A tyrosine stands out from one strand of the target, a carbohydrate porin from the Klebsiella/Raoultella group, offering a binder both an aromatic ring to lean on and a hydroxyl for hydrogen bonds. Every structure and outcome here is computed, and none has been measured.

Target sequence: MAMVRASFEGSHKFTQQAQVEYLLAFHDYDNGRDNTDNRKNYGAIVRPMYFWNDVHSTWLEAGYQRVDYDQGGDNHGWKLTLSQNIAIGMGPEFRPMLRFYVTGGQVDNEHTAKVNGTQDQQLDSLNVGGMFEAWF

Starting design, a 78-residue minibinder: MRLIIDLSLFKDNGGILLFFIIVIIDDDGKRSYFVIVYDPDDDEIYFFTSEYDDDDEFSDDDFQIDNLKLELAREIRR

A model of the two together, with the target as the first chain:
Amino acid sequence: MAMVRASFEGSHKFTQQAQVEYLLAFHDYDNGRDNTDNRKNYGAIVRPMYFWNDVHSTWLEAGYQRVDYDQGGDNHGWKLTLSQNIAIGMGPEFRPMLRFYVTGGQVDNEHTAKVNGTQDQQLDSLNVGGMFEAWF
Amino acid sequence: MRLIIDLSLFKDNGGILLFFIIVIIDDDGKRSYFVIVYDPDDDEIYFFTSEYDDDDEFSDDDFQIDNLKLELAREIRR
């Protein structure tokens, strides 16, 4: 079993209050035997952020993911999220963090439908919620 | 150890679901998911759990949670 993982990630601060984070990722999973689990996973995220002060920030995030399976079919999707965030500290790394968000997206998981014996379909979604993250 | 708690209203072609998700990420990077889904149209409650290490995913927890919601919504409507 072999796995190749490569990613390019980073951030850029335009000002003390404005920055962007980004991630490009590639993951090649190859078991080398019968190709039953072989797949290529691609991901991209871009996240512009504005920090109003030490507590409040607003983030926008666009994301894309795709997995191509050797046995056929792909799983792919995209999303766009707008969030209003509360943390203690100016920066995306500070926790605890409380986020209120709206996410719209579209997914077509053709491979998962094939494996589960279900019919492939495109799903459009809208998601509104709150999220809390902390480190212990 | 990291803790993520998410409470959300999810709408797709099949209607509205309420998700409550707890993610526990241990010091080794193993992710444990505990999910409760409420379907107000049927007054049904669903429980899901899953666990996996990080060799199958890239590092964005929000994207993983969103993908999980979409997959579970499809499964519930099956």

That tyrosine, Y101, begins hydrogen-bonded to binder D6 and K69. The binder's first strand pairs with the target's backbone from L126 to F136, while a loop and a helix lie across neighbouring target strands. Below, substituted residues always belong to the binder, and the partners they contact belong to the target.

## Design 1

Loop residue S59 only grazes target E9 and L23. What does S59L do?

Result: Predicted affinity is higher, and this becomes the current lead. L59 rests on G43, I45 and Q65, while binder F58 gains target F26, N41 and Y42. Glycine has no side chain, so leucine probably fills open space over G43.

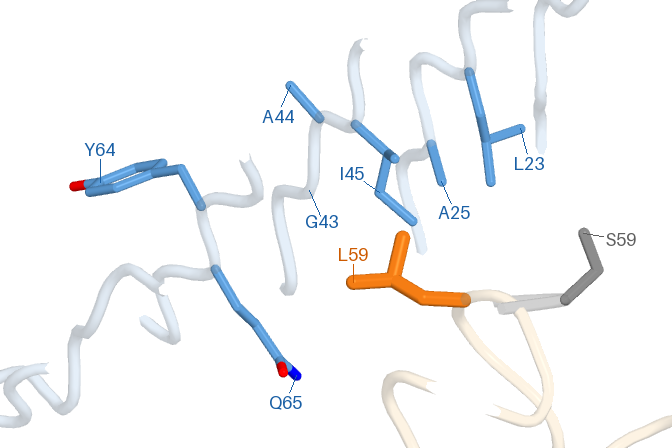
S59L near target G43, I45 and Q65, with the old side chain gray, the new one orange and target residues blue. Only one of the repeated predictions is pictured each time, with dashes for its possible hydrogen bonds; the description keeps to bonds found in a majority of the models.

## Design 2

In the helix, D62 forms a salt bridge with target R99 and touches M131, but lies near the like-charged E61. Binder L70 skims V107 and S125. How do D62Q and L70I fare?

Result: Computed binding goes up, and both are carried forward. Q62 hydrogen-bonds to R99 and meets T81 and Y101, while I70 settles against V107. Relief of charge repulsion may contribute, though neither substitution is tested alone.

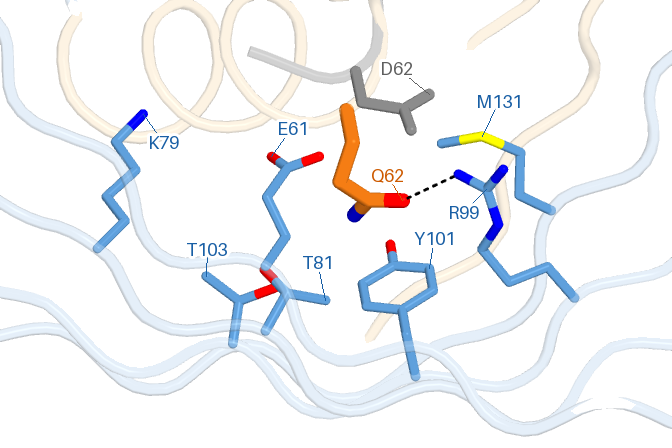
D62Q among target E61, T81, R99 and Y101.

## Design 3

In the loops, N13 contacts target L123 and the D124 backbone, E57 has no lasting partner, and D60 touches I45 and pairs with R47 close to E61. What follows from N13D, E57F and D60T?

Result: The design outperforms the current lead in silico and replaces it. F57 spreads across A25, F26, H27, N41, Y42, G43 and Q65, partly taking over from binder F58. T60 hydrogen-bonds to E61, while D13 hardly engages. Broad ring packing and the removal of an acid beside E61 are both plausible causes.

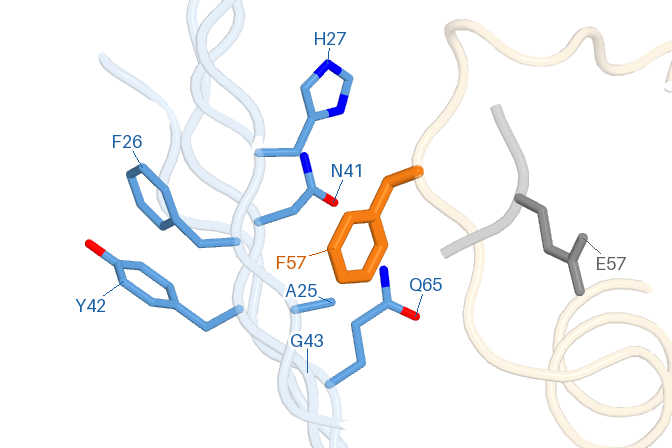
E57F near target A25, H27 and Y42, with the old binder overlaid on the new pose.

## Design 4

Strand residue S8 hydrogen-bonds to target N127, and F57 covers the patch around Y42. What happens with S8K and F57E?

Result: Predicted binding is greatly reduced. K8 reaches Y101 and N127, but E57 merely brushes R5. Losing the ring's packing is a likely cause, although the lysine may contribute.

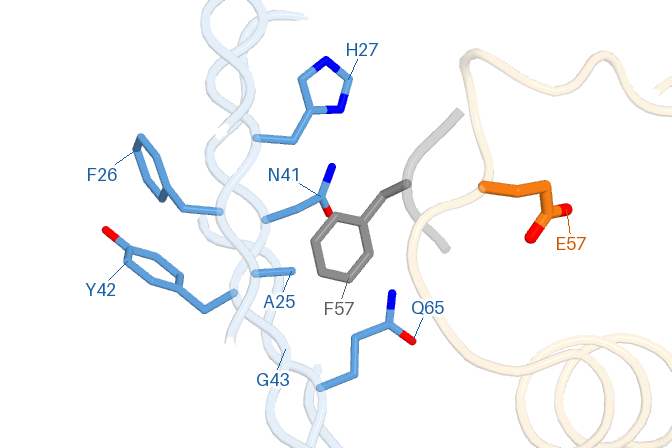
F57E beside target A25, H27 and Y42.

## Design 5

K11 pairs with target L126, backbone to backbone. Does K11V matter?

Result: It is predicted to be harmless, but is not adopted. V11 makes the same hydrogen bond, which needs no side-chain atoms and probably explains the tolerance.

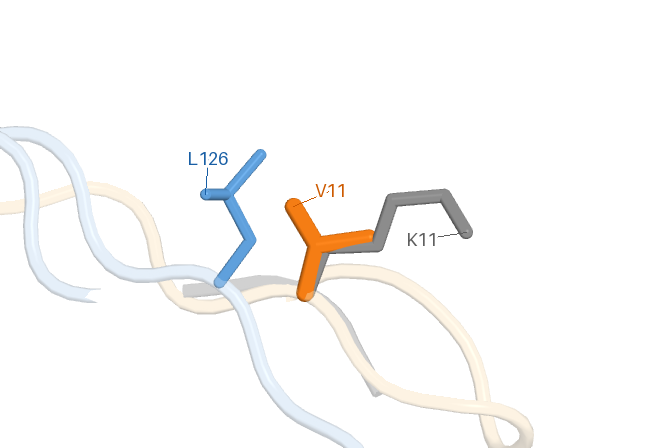
K11V opposite target L126.

## Design 6

Strand residue L3 pairs with target A134 and touches F136, while L59 sits on G43 and I45. How do the larger side chains of L3F and L59F perform?

Result: Computed binding goes down. F3 adds packing with F132 and F59 with Q65, but binder D55 loses its bond to target H27, and binder F63 leaves target Y64. Extra bulk may unsettle neighbouring contacts.

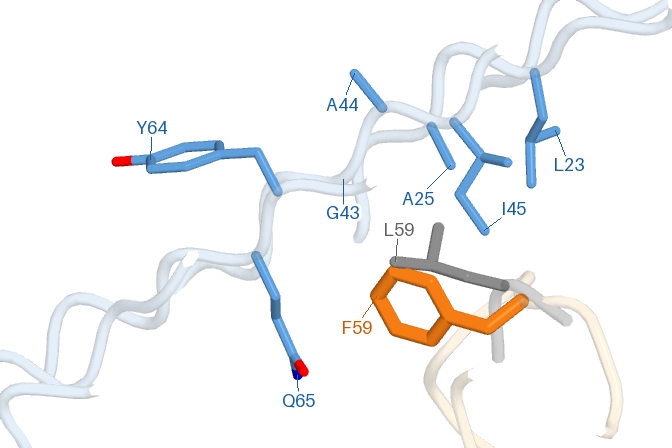
L59F over target G43, I45 and Q65.

## Design 7

F57 lies across the target's Y42 patch, with L59 alongside on G43 and I45. What comes of shrinking both through F57G and L59V?

Result: Predicted affinity is lower. G57 scarcely reaches L23, and V59 keeps only I45. Binder F58 moves onto target A25, F26 and H27, apparently without making up for the lost packing.

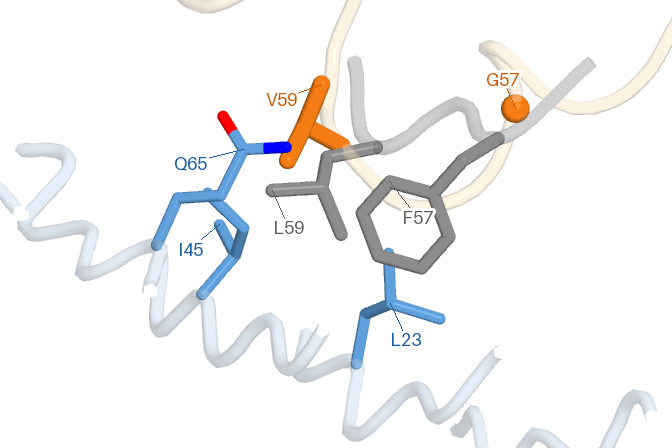
F57G and L59V near target L23, I45 and Q65, with the old binder overlaid on the new pose.

## Design 8

D6 contacts target Y101 and M131, F57 occupies its patch, and helix residue F63 touches I45, G63, Y64, Q65 and K79. What do D6E, F57W and F63G do together?

Result: The design underperforms by a wide margin in silico. E6 still bonds to Y101, but W57 misses A25, F26 and H27, and the new glycine offers only a backbone bond to K79. Reduced packing at both aromatic sites probably matters, though their shares cannot be separated.

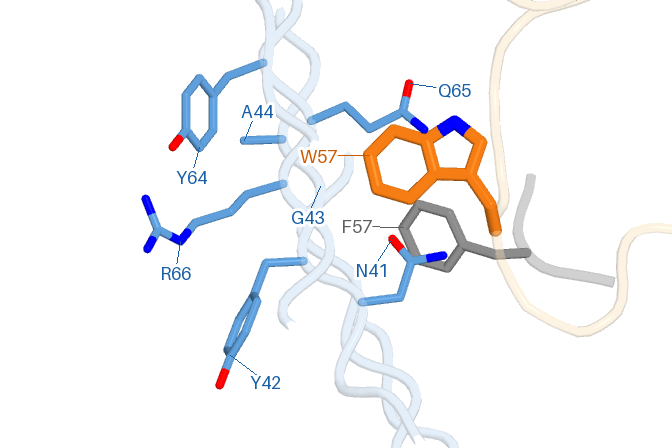
F57W against target N41, Y42, G43 and Q65.

## Design 9

F57 spans target residues including H27 and Y42, and I70 leans on V107. Where do F57L and I70L take the design?

Result: Predicted binding is reduced. L57 finds no stable partner, L70 makes only glancing contacts, and binder D66 loses its salt bridge to target K79. Side-chain shape seems to matter here, since both positions remain hydrophobic.

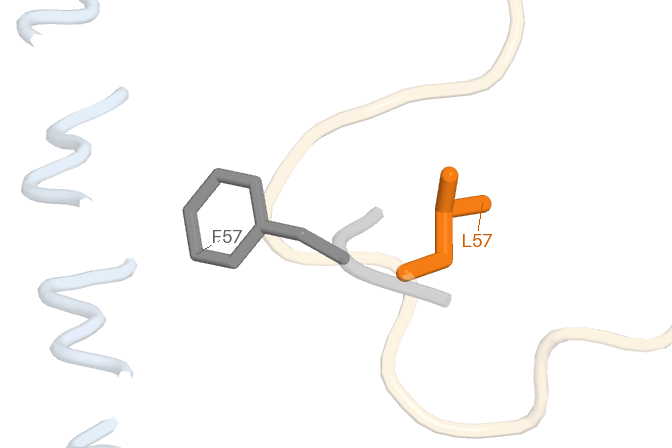
F57L with the old binder overlaid on the new pose and no target residue near enough to draw.

## Design 10

Q62 touches target T81 and Y101 and hydrogen-bonds to R99. What is the effect of Q62L?

Result: Predicted binding is essentially unchanged, and Q62 stays. Leucine keeps T81 and Y101 and trades the R99 bond for contact with M131, suggesting that either uncharged side chain can suit this spot.

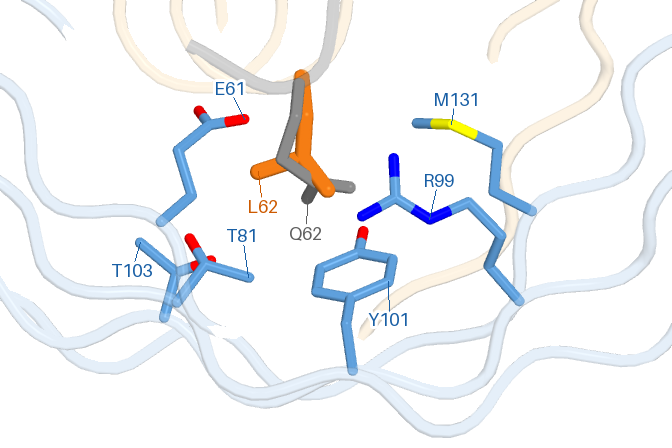
Q62L among target T81, R99, Y101 and M131.

## Design 11

L59 covers target G43 and I45. How does the similarly sized but charged side chain of L59D compare?

Result: The substitution is predicted to be harmful. D59 makes only faint contact with L23 and I45. A carboxylate is costly to remove from water, and this nonpolar surface probably offers little in return.

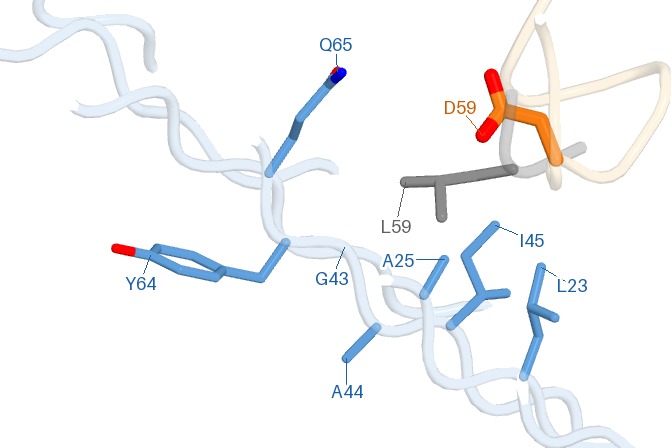
L59D near target L23, G43 and I45.

## Design 12

Loop residue D56 just brushes target H27, while T60 touches I45 and hydrogen-bonds to E61. What about D56E with T60I?

Result: Computed binding goes down sharply. E56 gains a salt bridge to R39, but I60 has no consistent contact, and binder F57 slips off target F26 and H27. Threonine's hydroxyl may help seat the loop, although either substitution could be disturbing it.

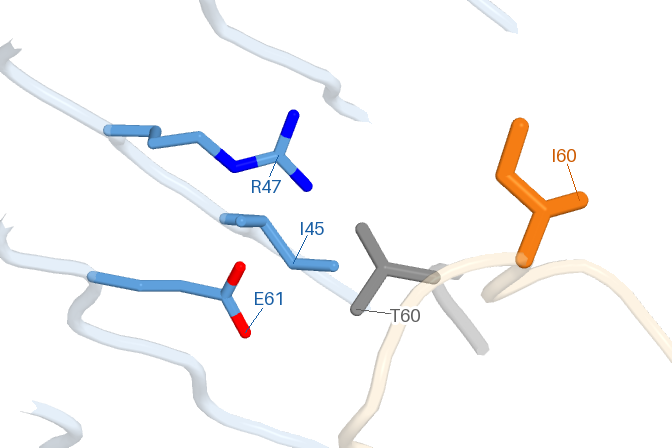
T60I beside target I45, R47 and E61.

## Design 13

Strand residue I4 lies against target M131 and E133, and helix residue R74 against T112. Do I4M and R74D shift the balance?

Result: Predicted affinity is about level, and neither is kept. M4 retains E133, D74 grazes N116, and binder R78 gains a hydrogen bond to that same asparagine. The lost contacts may be minor, or offset by the new bond.

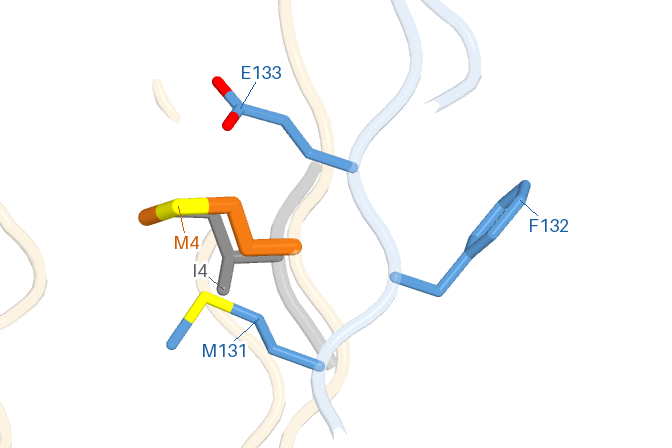
I4M alongside target M131, F132 and E133.

## Design 14

I4 touches target M131 and E133, T60 bonds to E61, and helix residue N67 bonds to Q65 and K79. How do I4H, T60E and N67D turn out?

Result: They underperform in silico. H4 hydrogen-bonds to E133, and salt bridges join E60 to R47 and D67 to K79. However, E60 puts negative charge back beside target E61, which may outweigh those gains.

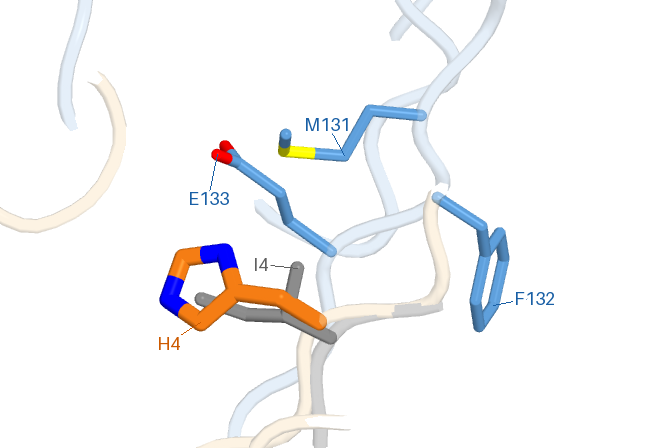
I4H alongside target M131, F132 and E133.

## Design 15

L3 and L9 pair with the backbones of target A134 and V128, and L3 also touches F136. What do L3H and L9M change?

Result: Computed binding holds roughly steady, and the current lead stands. Both backbone bonds and the F136 contact survive, which likely accounts for the outcome.

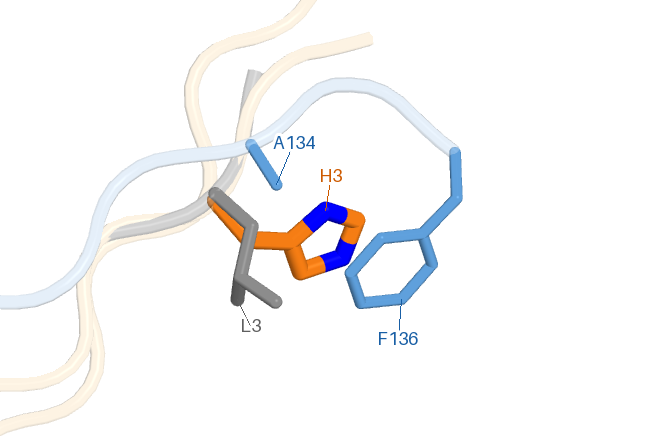
L3H next to target A134 and F136.

## Design 16

L9 holds target V128 through its backbone. Does the aromatic ring of L9Y make a difference?

Result: Predicted binding is practically unchanged, so leucine remains. Y9 makes the same backbone bond, and its ring appears to find nothing further on the target.

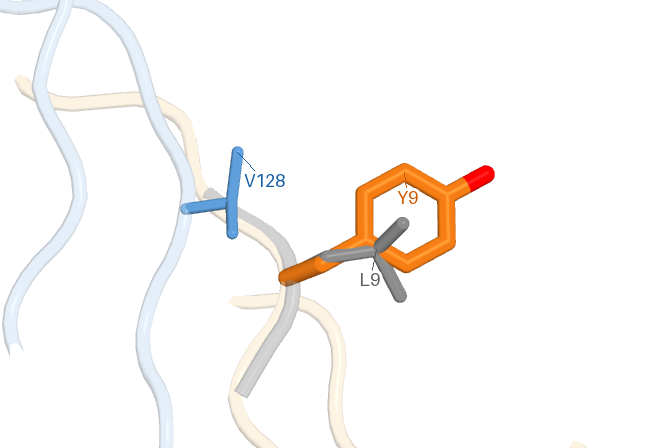
L9Y opposite target V128.

## Design 17

M1 pairs with and rests against target F136, while loop residue D55 touches target M3 and bonds through its backbone to H27. What do M1I and D55S bring?

Result: The pair is predicted to be harmless, though it is not retained. I1 loses side-chain packing but keeps the pairing, and S55 reproduces the aspartate's contacts. The backbone again seems to be what counts.

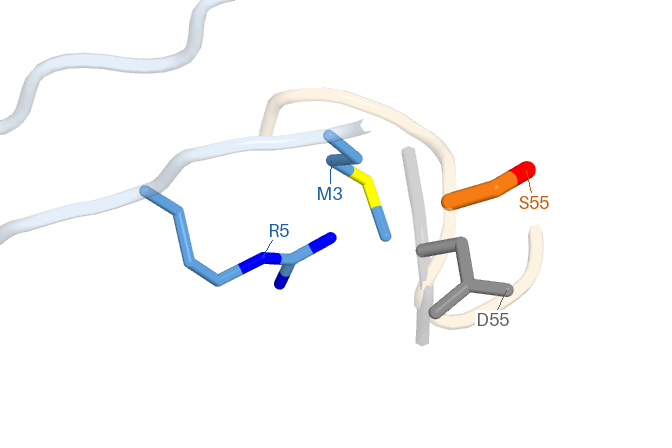
D55S near target M3 and R5.

## Design 18

Helix residue D66 lies against target K79 and forms a salt bridge with it. How does the design respond to D66S?

Result: Predicted affinity hardly moves, and the current lead is kept. S66 still touches K79 without the charge pair, suggesting that this salt bridge adds little overall.

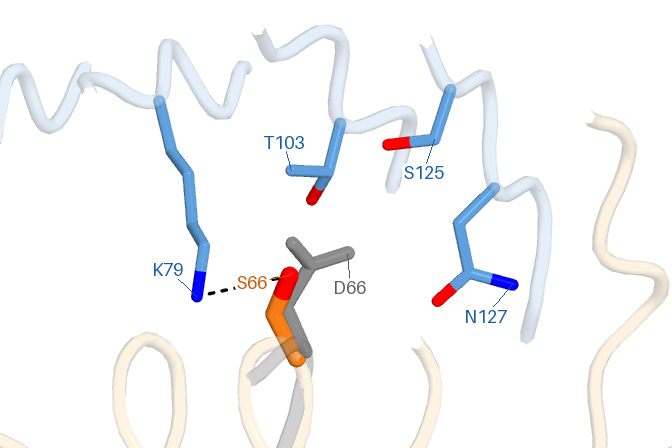
D66S among target K79, T103, S125 and N127.

## Design 19

R2 leans on target W135, L9 pairs with V128, and F63 covers the surface around target G63. What is the outcome of R2L, L9S and F63L?

Result: The design performs about equally in silico and is not adopted. L2 touches A134 and W135, and S9 keeps the backbone bond. L63 holds target G63 and K79 while giving up I45, Y64 and Q65, so a ring appears optional there.

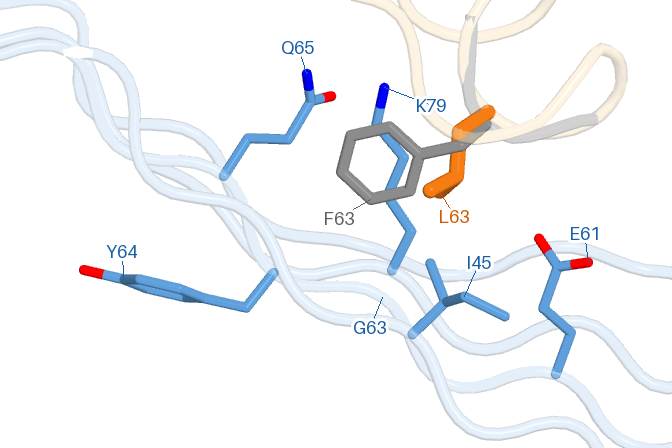
F63L over target I45, G63, Y64 and K79.

## What the target wants

The best overall is design 3, which carries N13D, E57F, S59L, D60T, D62Q and L70I and has far higher predicted affinity than the start.

Final sequence: MRLIIDLSLFKDDGGILLFFIIVIIDDDGKRSYFVIVYDPDDDEIYFFTSEYDDDDFFLTDQFQIDNLKIELAREIRR

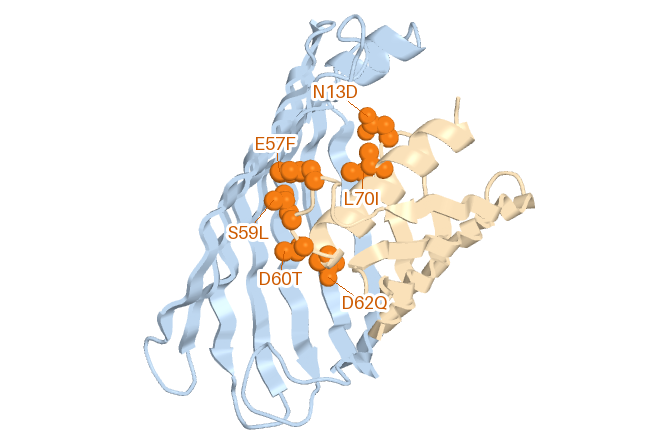
The final complex, with the target pale blue, the binder pale orange and side chains that differ from the start as orange spheres.

The predictions favor a binder whose first strand pairs with target L126 to F136. Binder positions 1, 3, 9 and 11 seem to work mainly through the backbone, and each tolerates another side chain, with position 9 accepting methionine, tyrosine or serine.

The loop is more selective in these predictions. It favors phenylalanine at 57 across the target's H27 and Y42 patch, leucine at 59 over target G43 and I45, and a small hydrogen-bonding threonine at 60 beside target E61. Of these, only position 59 is tested alone. In the helix, the predictions support uncharged glutamine or leucine at 62, hydrophobic phenylalanine or leucine at 63 and, less certainly, isoleucine at 70 against target V107.

For better predicted binding, avoid aspartate at 59, and be wary of replacing F57 or T60, cutting position 63 down to glycine, or placing acids beside target E61. Close packing of the loop appears to be a better guide than added salt bridges.